The target was the HPF/RaiA family ribosome-associated protein from Sphaerobacter.

Target sequence: MRIHSNNPDLLTTALHATLAREAALLTHRLRGALQDPPLIDVTLTHRPDREDYTVHLLLRLEDRDLTATGEGSTPGVAIRDAFDALADAITPCIVARRRPAHVSTAESRS

Starting binder sequence: MITKEEFEKKLKEFYEEAKKTGDYEKQLYELGDFFDKEYWKNRSKFSKQEQKEMESARVEYYDKLSEPILAQ

This is the structural model for those sequences.
């Protein structure tokens, strides 16, 4: 995991731990769909005039890259929002890759 | 403003509540929100030593809350 910010003072031990924990929870939730460990690049941006944080996530998969963005009034809210958006972005990719027999028109079996 | 001692007590309370209810994910979220609102907002008002200790405590309890989730 690589982490960048326009304000390096935001790159605390607690922030690193939060990002690592979110990545682990995402990998656990999507077990079988992500490789170990997932390749996630993080960019944390602070807009000091608005007390606003943006988190951009780039997830590198074997066949594509996925991005997600989250926002919040604190880094933690922005991180949570970004990881929720990433999970939503991954879900269709997993479903499209693996379609059990319930969805195939010719091969559907219950 | 929350003190370091009150902050650390609250972190322990999130973990104890999770053990009591079994809802570790809820308490993980609540702890994260609490940290951002009470610690992060006031970060510059704590000494460097307090910042180190409070951030270490937050890491400790985040790990304790996430372990049962990751074990499922």
């Amino acid at each position: 995991m690589r982490i960048h910010s326009n304000n390096p003072d935001l790159l605390t031990t607690a922030l690193h731990a939060t990002l690592a924990r979110e990545a682990a929870l995402l990998t656990h939730r999507l077990r079988g769909a992500l490789q170990d460990p997932p390749l996630i690049d993080v960019t944390l941006t602070h807009r000091p005039d608005r007390e606003d944080y943006t988190v951009h996530l780039l997830l590198r998969l074997e066949d594509r890259d996925l991005t997600a963005t989250g926002e919040g009034s604190t880094p933690g809210v922005a991180i949570r929002d970004a990881f929720d958006a990433l999970a939503d972005a991954i879900t269709p990719c997993i479903v499209a890759r693996r379609r059990p027999a319930h969805v195939s028109t010719a091969e559907s079996r219950s | 403003m929350i003190t370091k001692e009150e902050f650390e007590k609250k972190l322990k309370e999130f973990y104890e509540e999770a053990k009591k209810t079994g809802d570790y994910e809820k308490q993980l979220y609540e702890l994260g929100d609490f940290f951002d609102k009470e610690y992060w907002k006031n970060r510059s008002k704590f000494s460097k030593q307090e910042q180190k200790e409070m951030e270490s405590a937050r890491v400790e309890y985040y790990d304790k809350l996430s372990e049962p989730i990751l074990a499922q």

Every structure and outcome described here reflects a computed prediction of the interface, not a laboratory measurement.

The first candidate, Phe35Ser+Asp36Phe, was predicted to bind far worse than the starting design. In the binder's second helix, Asp36 had hydrogen-bonded to the target's Thr74 and Val77 backbone, while Phe35 made no lasting contact. The candidate could not be placed reliably on the target. Phenylalanine cannot supply those hydrogen bonds, a plausible cause, although Ser35 may also have contributed.

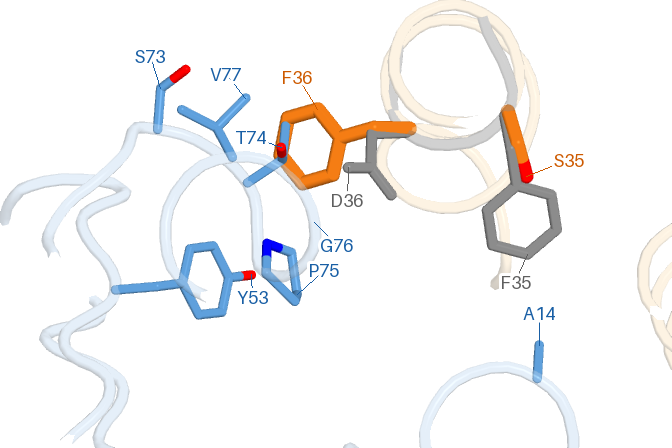
Asp36Phe and Phe35Ser overlaid on the earlier pose near target Thr74, Pro75 and Val77, with old side chains gray, new ones orange and target residues blue. Only one of the repeated predictions is pictured each time, with dashes for its possible hydrogen bonds; the description keeps to bonds found in a majority of the models.

In the predictions, Val59Ser+Leu70Phe seemed to bind much less strongly than the working design, still the starting sequence. In the binder's third helix, Val59 had rested against target Ala14 and Ala17, and Leu70 against target Ala24, Leu25 and His28. No dependable complex emerged. Serine may have been too polar for the alanine patch, or phenylalanine too bulky for the leucine's site.

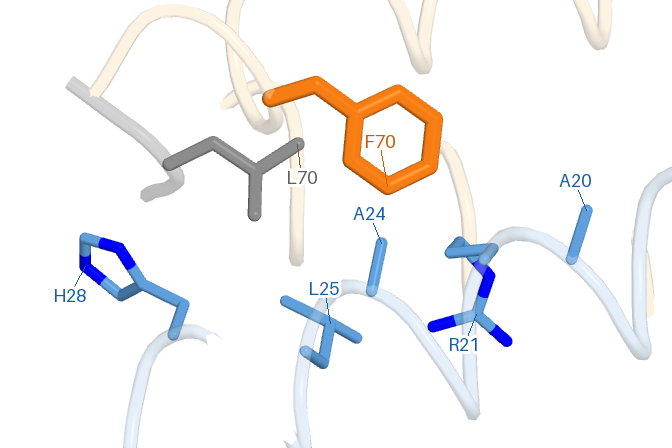
Leu70Phe beside target Arg21, Ala24, Leu25 and His28.

On evaluation, Asp36Asn+Leu70Lys appeared to hurt predicted binding severely. Asparagine kept roughly the shape of aspartate but removed its negative charge near the target's Val77 backbone, while lysine put a positive charge where leucine had met target Ala24 and Leu25. Either could have been responsible, and the binding geometry was uncertain.

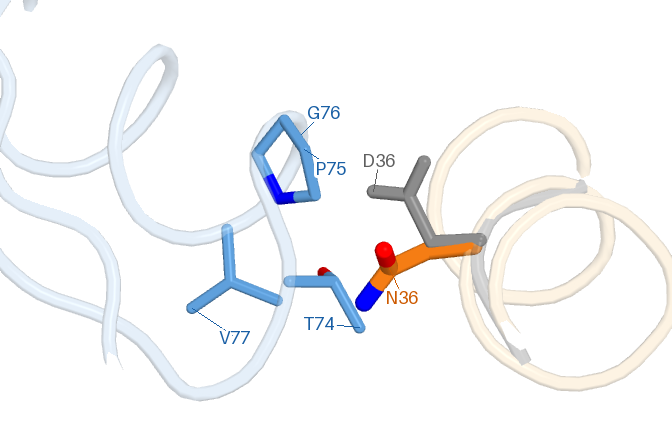
Asp36Asn overlaid on the earlier pose, with target Thr74 to Val77.

Between the working design and Arg43His+Arg58Tyr+Tyr62Glu+Leu70Gln, the better predicted binder was the working design. Binder Arg43 had only grazed the target, but Arg58 had hydrogen-bonded to target Thr18 and Tyr62 had lain against target Arg21. Polar replacements at 62 and 70 probably sacrificed packing, though no reliable arrangement was available to show it.

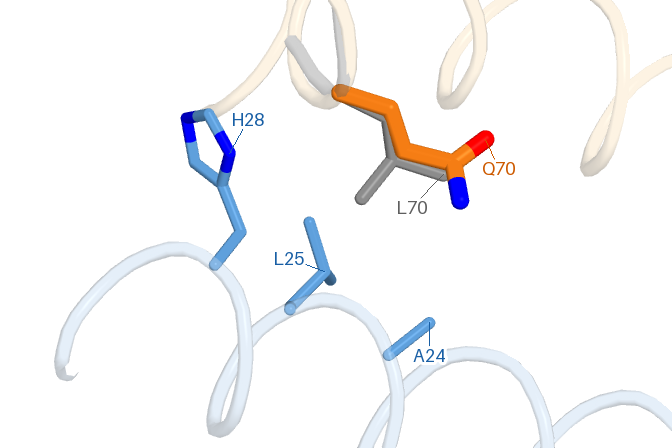
Leu70Gln superimposed on the earlier pose beside target Ala24, Leu25 and His28.

For Asp36Ile+Arg43Lys+Leu70Asp+Gln72Leu, the computed verdict was a large loss. Isoleucine removed the side chain that hydrogen-bonded to target Thr74, and aspartate brought charge to the position facing target Leu25. Binder Gln72 had bonded to target Arg31 through its backbone, which leucine could in principle do too. The candidate's placement was unresolved, but the reversed polarity at 36 and 70 offered a likely explanation.

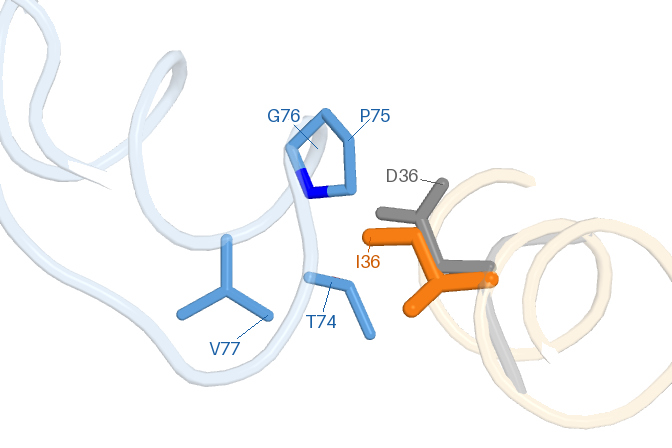
Asp36Ile overlaid on the earlier pose, with target Thr74 to Val77.

Modelling suggested that, upon Leu11Ala+Glu67Asp, the binder gained a great deal of affinity. Neither original residue had held a steady target contact, nor did Ala11 in the first helix, but the shorter Asp67 in the third formed a salt bridge with target Arg21. Binder Tyr62 gained packing against target Glu22, while binder Arg58 lost its bond to target Thr18 and binder Ser66 its packing against Arg21. The salt bridge was the most evident explanation, although an indirect effect of Ala11 remained possible. This candidate became the working design.

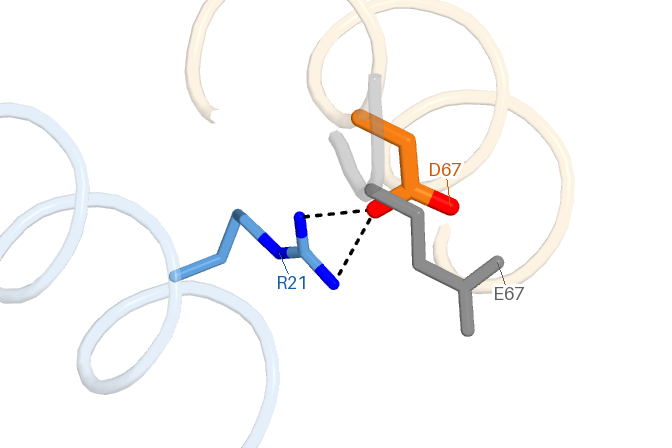
Glu67Asp beside target Arg21.

The Leu28Phe+Leu70Met candidate was predicted to bind far worse than this new working design. In the second helix, Phe28 lay against target Arg21 and Leu25, where leucine had made only glancing contacts. Met70 gained target Ala24 but gave up Leu25 and a backbone hydrogen bond to His28. Salt bridges to target Arg29 and Arg80 appeared, while binder Tyr62 and Ser66 lost packing against target Glu22 and Leu25, respectively. This mixed exchange did not explain so large a decline.

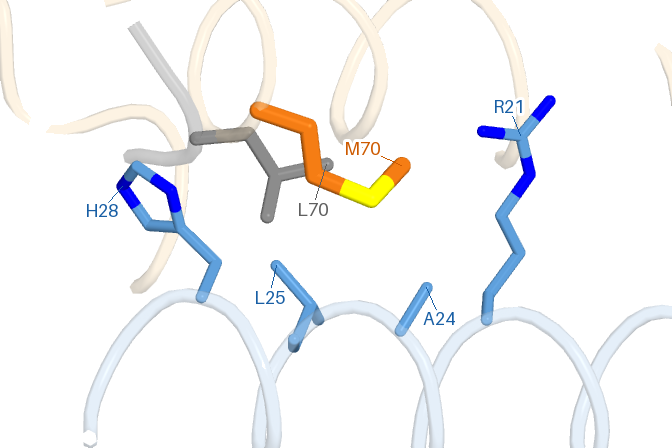
Leu70Met among target Arg21, Ala24, Leu25 and His28.

Lys41Ile+Glu55Arg+Tyr62Ala+Leu70Thr seemed, as modelled, to bind much less strongly than the working design. Binder Lys41 and Glu55 had been marginal contacts, whereas Tyr62 had covered target Arg21 and hydrogen-bonded to target Glu22, and Leu70 had met target Arg21, Leu25 and His28. No trustworthy complex formed, perhaps because smaller side chains at 62 and 70 stripped away much of the third helix's contact surface.

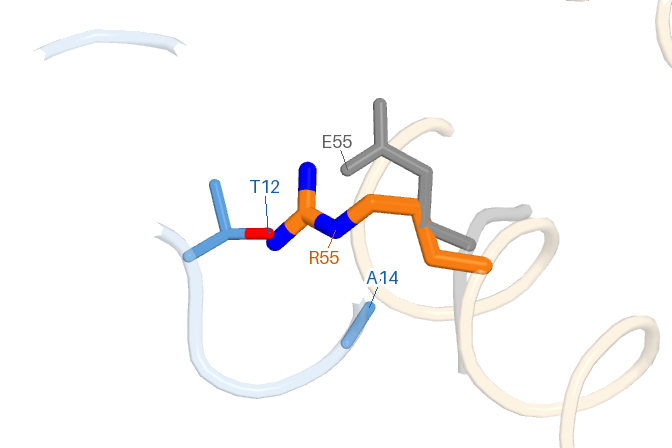
Glu55Arg superimposed on the earlier pose near target Thr12 and Ala14.

Ser47Thr+Arg58Phe appeared to help predicted binding. Binder loop position 47 made no steady contact before or after. Arg58 had by then only brushed target Thr18 and Gly76, whereas Phe58 settled against target Ala14, as did binder Phe35. Binder Asp36 gained contact with target Gly76 and a salt bridge to target Arg80, although binder Tyr29 and Trp40 lost contacts. A nonpolar ring plausibly suited the alanine's methyl group, but its effect was not isolated. Both mutations were carried forward.

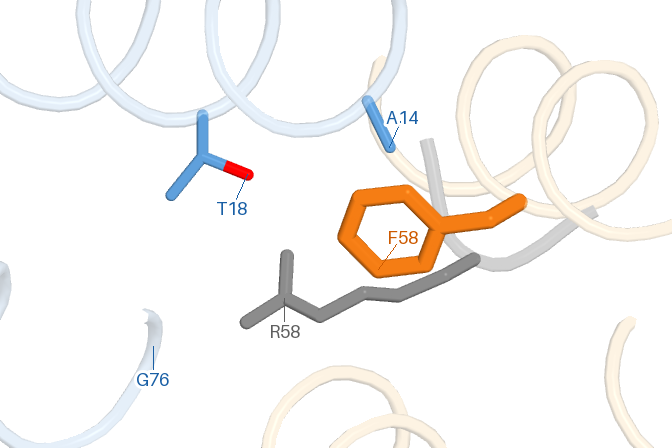
Arg58Phe with target Ala14, Thr18 and Gly76.

When Leu28Phe+Leu70Met was tried on this updated working design, neither emerged as the better predicted binder. Phe28 again met target Arg21 and Leu25, and Met70 again relinquished Leu25. Binder Glu25 and Tyr29 gained polar contacts with target Arg29, while the salt bridge from binder Asp36 to target Arg80 and the bond from binder Tyr62 to target Glu22 disappeared. The pair was not kept, but its change from very harmful to neutral showed a dependence on the surrounding sequence.

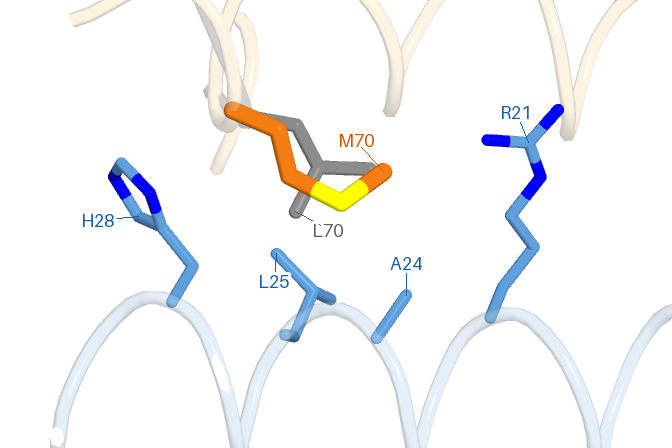
Leu70Met beside target Arg21, Ala24, Leu25 and His28.

Assessment of Val59Gln+Asp67Pro returned a large predicted loss. Glutamine replaced a compact hydrophobic contact with target Ala17, and proline removed the carboxylate paired with target Arg21. Proline also lacks the backbone hydrogen donor that a helix uses, so it may have distorted the third helix. The bound arrangement could not be established.

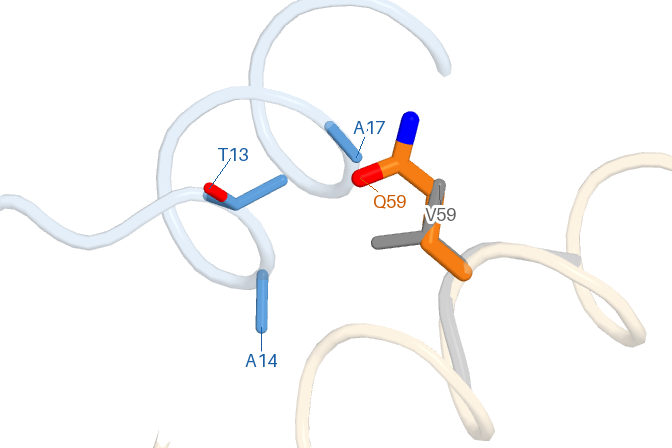
Val59Gln overlaid on the earlier pose near target Thr13, Ala14 and Ala17.

With Lys41Gln+Ile69Met, modelling suggested that the binder lost much of its affinity. Binder Lys41 had come to rest against target Thr74, while Ile69 touched target Leu25 and bonded through its backbone to target His28. The candidate had no well-defined position on the target. Flexible methionine may have fitted less snugly than branched isoleucine, but the contacts did not account for such a cost from moderate substitutions.

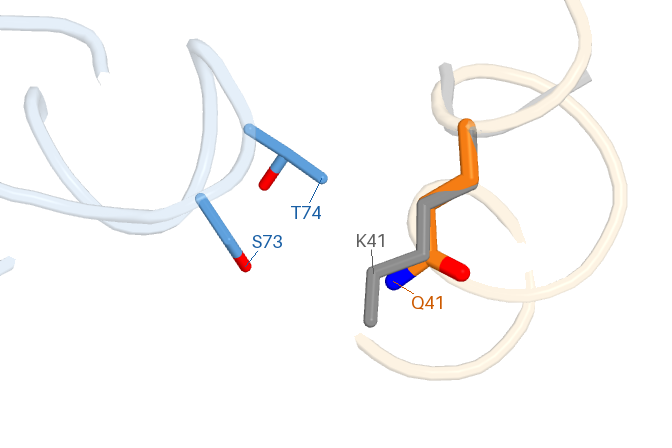
Lys41Gln superimposed on the earlier pose beside target Ser73 and Thr74.

The Leu28Tyr+Asp33Glu+Glu55Pro+Leu70His candidate was expected to bind far worse. Binder Leu28 and Asp33 had scarcely reached the target, but Glu55 had hydrogen-bonded to the target's Thr12 and Ala14 backbone. Proline could not reproduce those bonds, and histidine made position 70 more polar beside target Ala24 and Leu25. Without a reliable complex, both remained only possible causes.

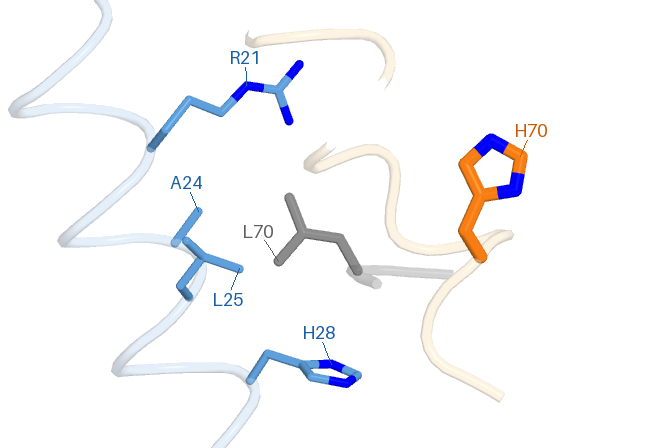
Leu70His overlaid on the earlier pose among target Arg21, Ala24, Leu25 and His28.

By prediction, Leu28Ile+Phe58Met seemed to bind much less strongly than the working design. Neither new side chain kept a steady contact, so the light touch on target Leu25 and the ring's packing against target Ala14 were gone. Binder Trp40 regained target Leu10, but contacts with target Thr12, Thr74 and Gly76 were lost elsewhere. Since both replacements were hydrophobic, shape apparently mattered at one or both positions.

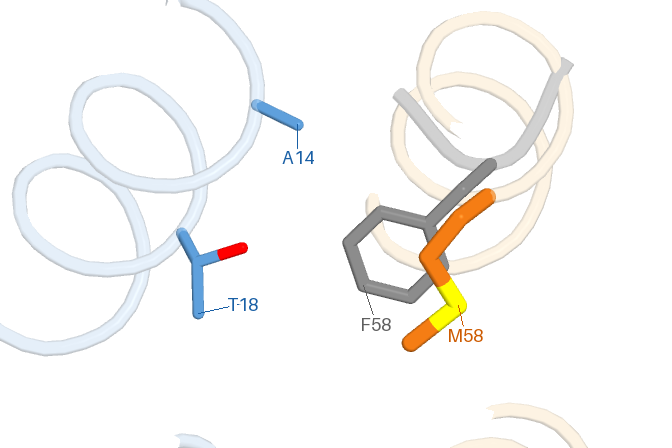
Phe58Met beside target Ala14 and Thr18.

Tyr29Lys+Arg43Met+Glu55Asn+Asp67Ser appeared neutral for predicted binding. Asn55 preserved the hydrogen bonds to the target's Thr12 and Ala14 backbone, suggesting that they needed no charge. Lys29 lost only a faint contact, Met43 gave up polar bonds to target Asp9, and Ser67 lost the salt bridge to target Arg21. A new bridge between binder Asp33 and target Arg80 may have compensated. Asp67 was thus dispensable in this combination, but the working design was left unchanged.

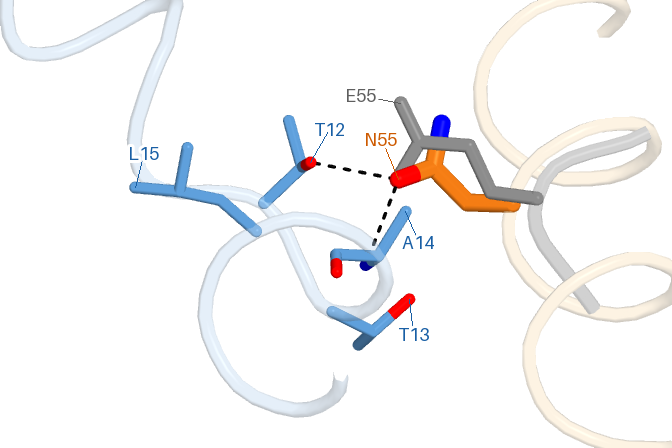
Glu55Asn with target Thr12 to Leu15.

Of the working design and Lys19Leu+Leu28Phe+Phe35Met+Ser66Ala, the better predicted binder was the candidate. Phe28 lay against target Arg21 and Leu25, this time with binder Leu70 retained, and Ala66 exchanged a hydrogen bond to Arg21 for packing. Met35 only skimmed target Ala14, and Leu19 stayed outside the interface. The salt bridge to target Arg80 passed from binder Asp36 to Asp33, Asp36 bonded to the target's Gly76 backbone, and binder Tyr62 lost its bond to target Glu22. Fuller nonpolar coverage of Arg21 and Leu25 may have helped, though no single mutation could be credited. All four were carried forward.

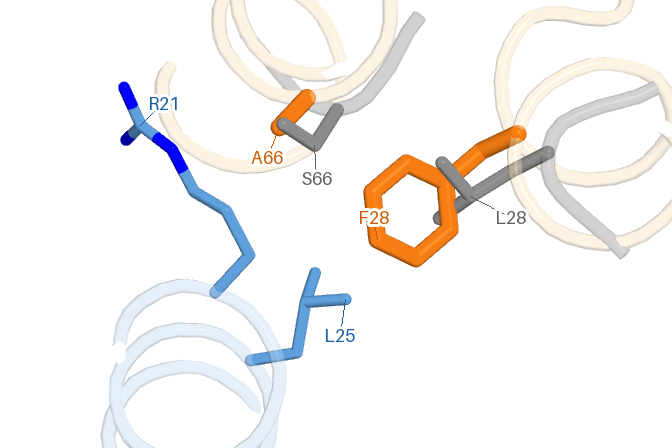
Leu28Phe and Ser66Ala beside target Arg21 and Leu25.

For Asp63Glu+Ala66Gly, the computed verdict was neutral. In the third helix, the longer Glu63 still touched target Arg21 but lost aspartate's salt bridge, and Gly66 hardly reached that arginine. Binder Leu70 picked up contact with it, possibly offsetting these losses, while binder Tyr29 lost a backbone bond to target Arg80. Neither mutation was retained.

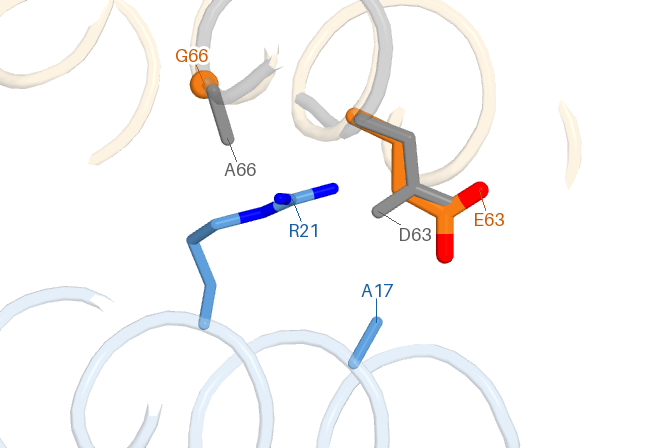
Asp63Glu and Ala66Gly with target Ala17 and Arg21.

Modelling indicated that, upon Tyr29Asp+Asp36Met+Arg43Tyr+Glu55His, the binder lost affinity sharply. All four original residues had formed hydrogen bonds, respectively with target Arg80, with Thr74 and Gly76, with Asp9, and with Thr12 and Ala14. No convincing complex was obtained. Disturbing several polar sites together probably explained the result, with methionine a poor substitute for the carboxylate at 36.

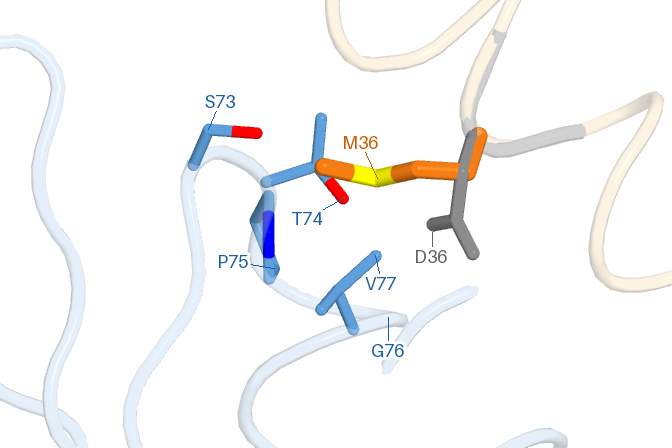
Asp36Met overlaid on the earlier pose, with target Ser73 to Val77.

The best design overall carried Leu11Ala+Lys19Leu+Leu28Phe+Phe35Met+Ser47Thr+Arg58Phe+Ser66Ala+Glu67Asp. It was predicted to bind far better than the starting design, and its interface was modelled with confidence.

Final binder sequence: MITKEEFEKKAKEFYEEALKTGDYEKQFYELGDFMDKEYWKNRSKFTKQEQKEMESAFVEYYDKLADPILAQ

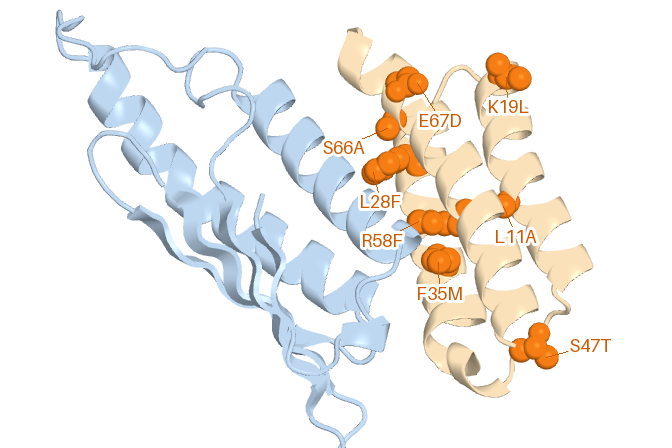
The whole final complex, with the target pale blue, the binder pale orange and side chains that differ from the start as orange spheres.

Taken together, the predictions favored a binder whose second and third helices laid well-fitted nonpolar side chains along the target helix running from Ala14 to His28. Binder Phe58 and Val59 covered the patch around target Ala14 and Ala17, while binder Ile69 and Leu70 met target Leu25 and His28. Target Arg21 was surrounded by binder Phe28, Tyr62 and Ala66, with its charge matched by Asp63 and Asp67, although each salt bridge was lost in one neutral candidate. Polar sites were best served by Asp36 against target Thr74 and Gly76, Asp33 opposite target Arg80, and a hydrogen-bonding glutamate or asparagine at 55 beside target Thr12.

The predictions disfavored every candidate that replaced binder Asp36, Lys41, Val59, Tyr62 or Ile69, or put proline into the third helix. Polar, charged and aromatic replacements of Leu70 also appeared only in poorer candidates, and methionine was tolerated there in just one background. Because the mutations always came in groups, these preferences were inferences from combinations, most persuasive at the repeatedly varied positions 36 and 70.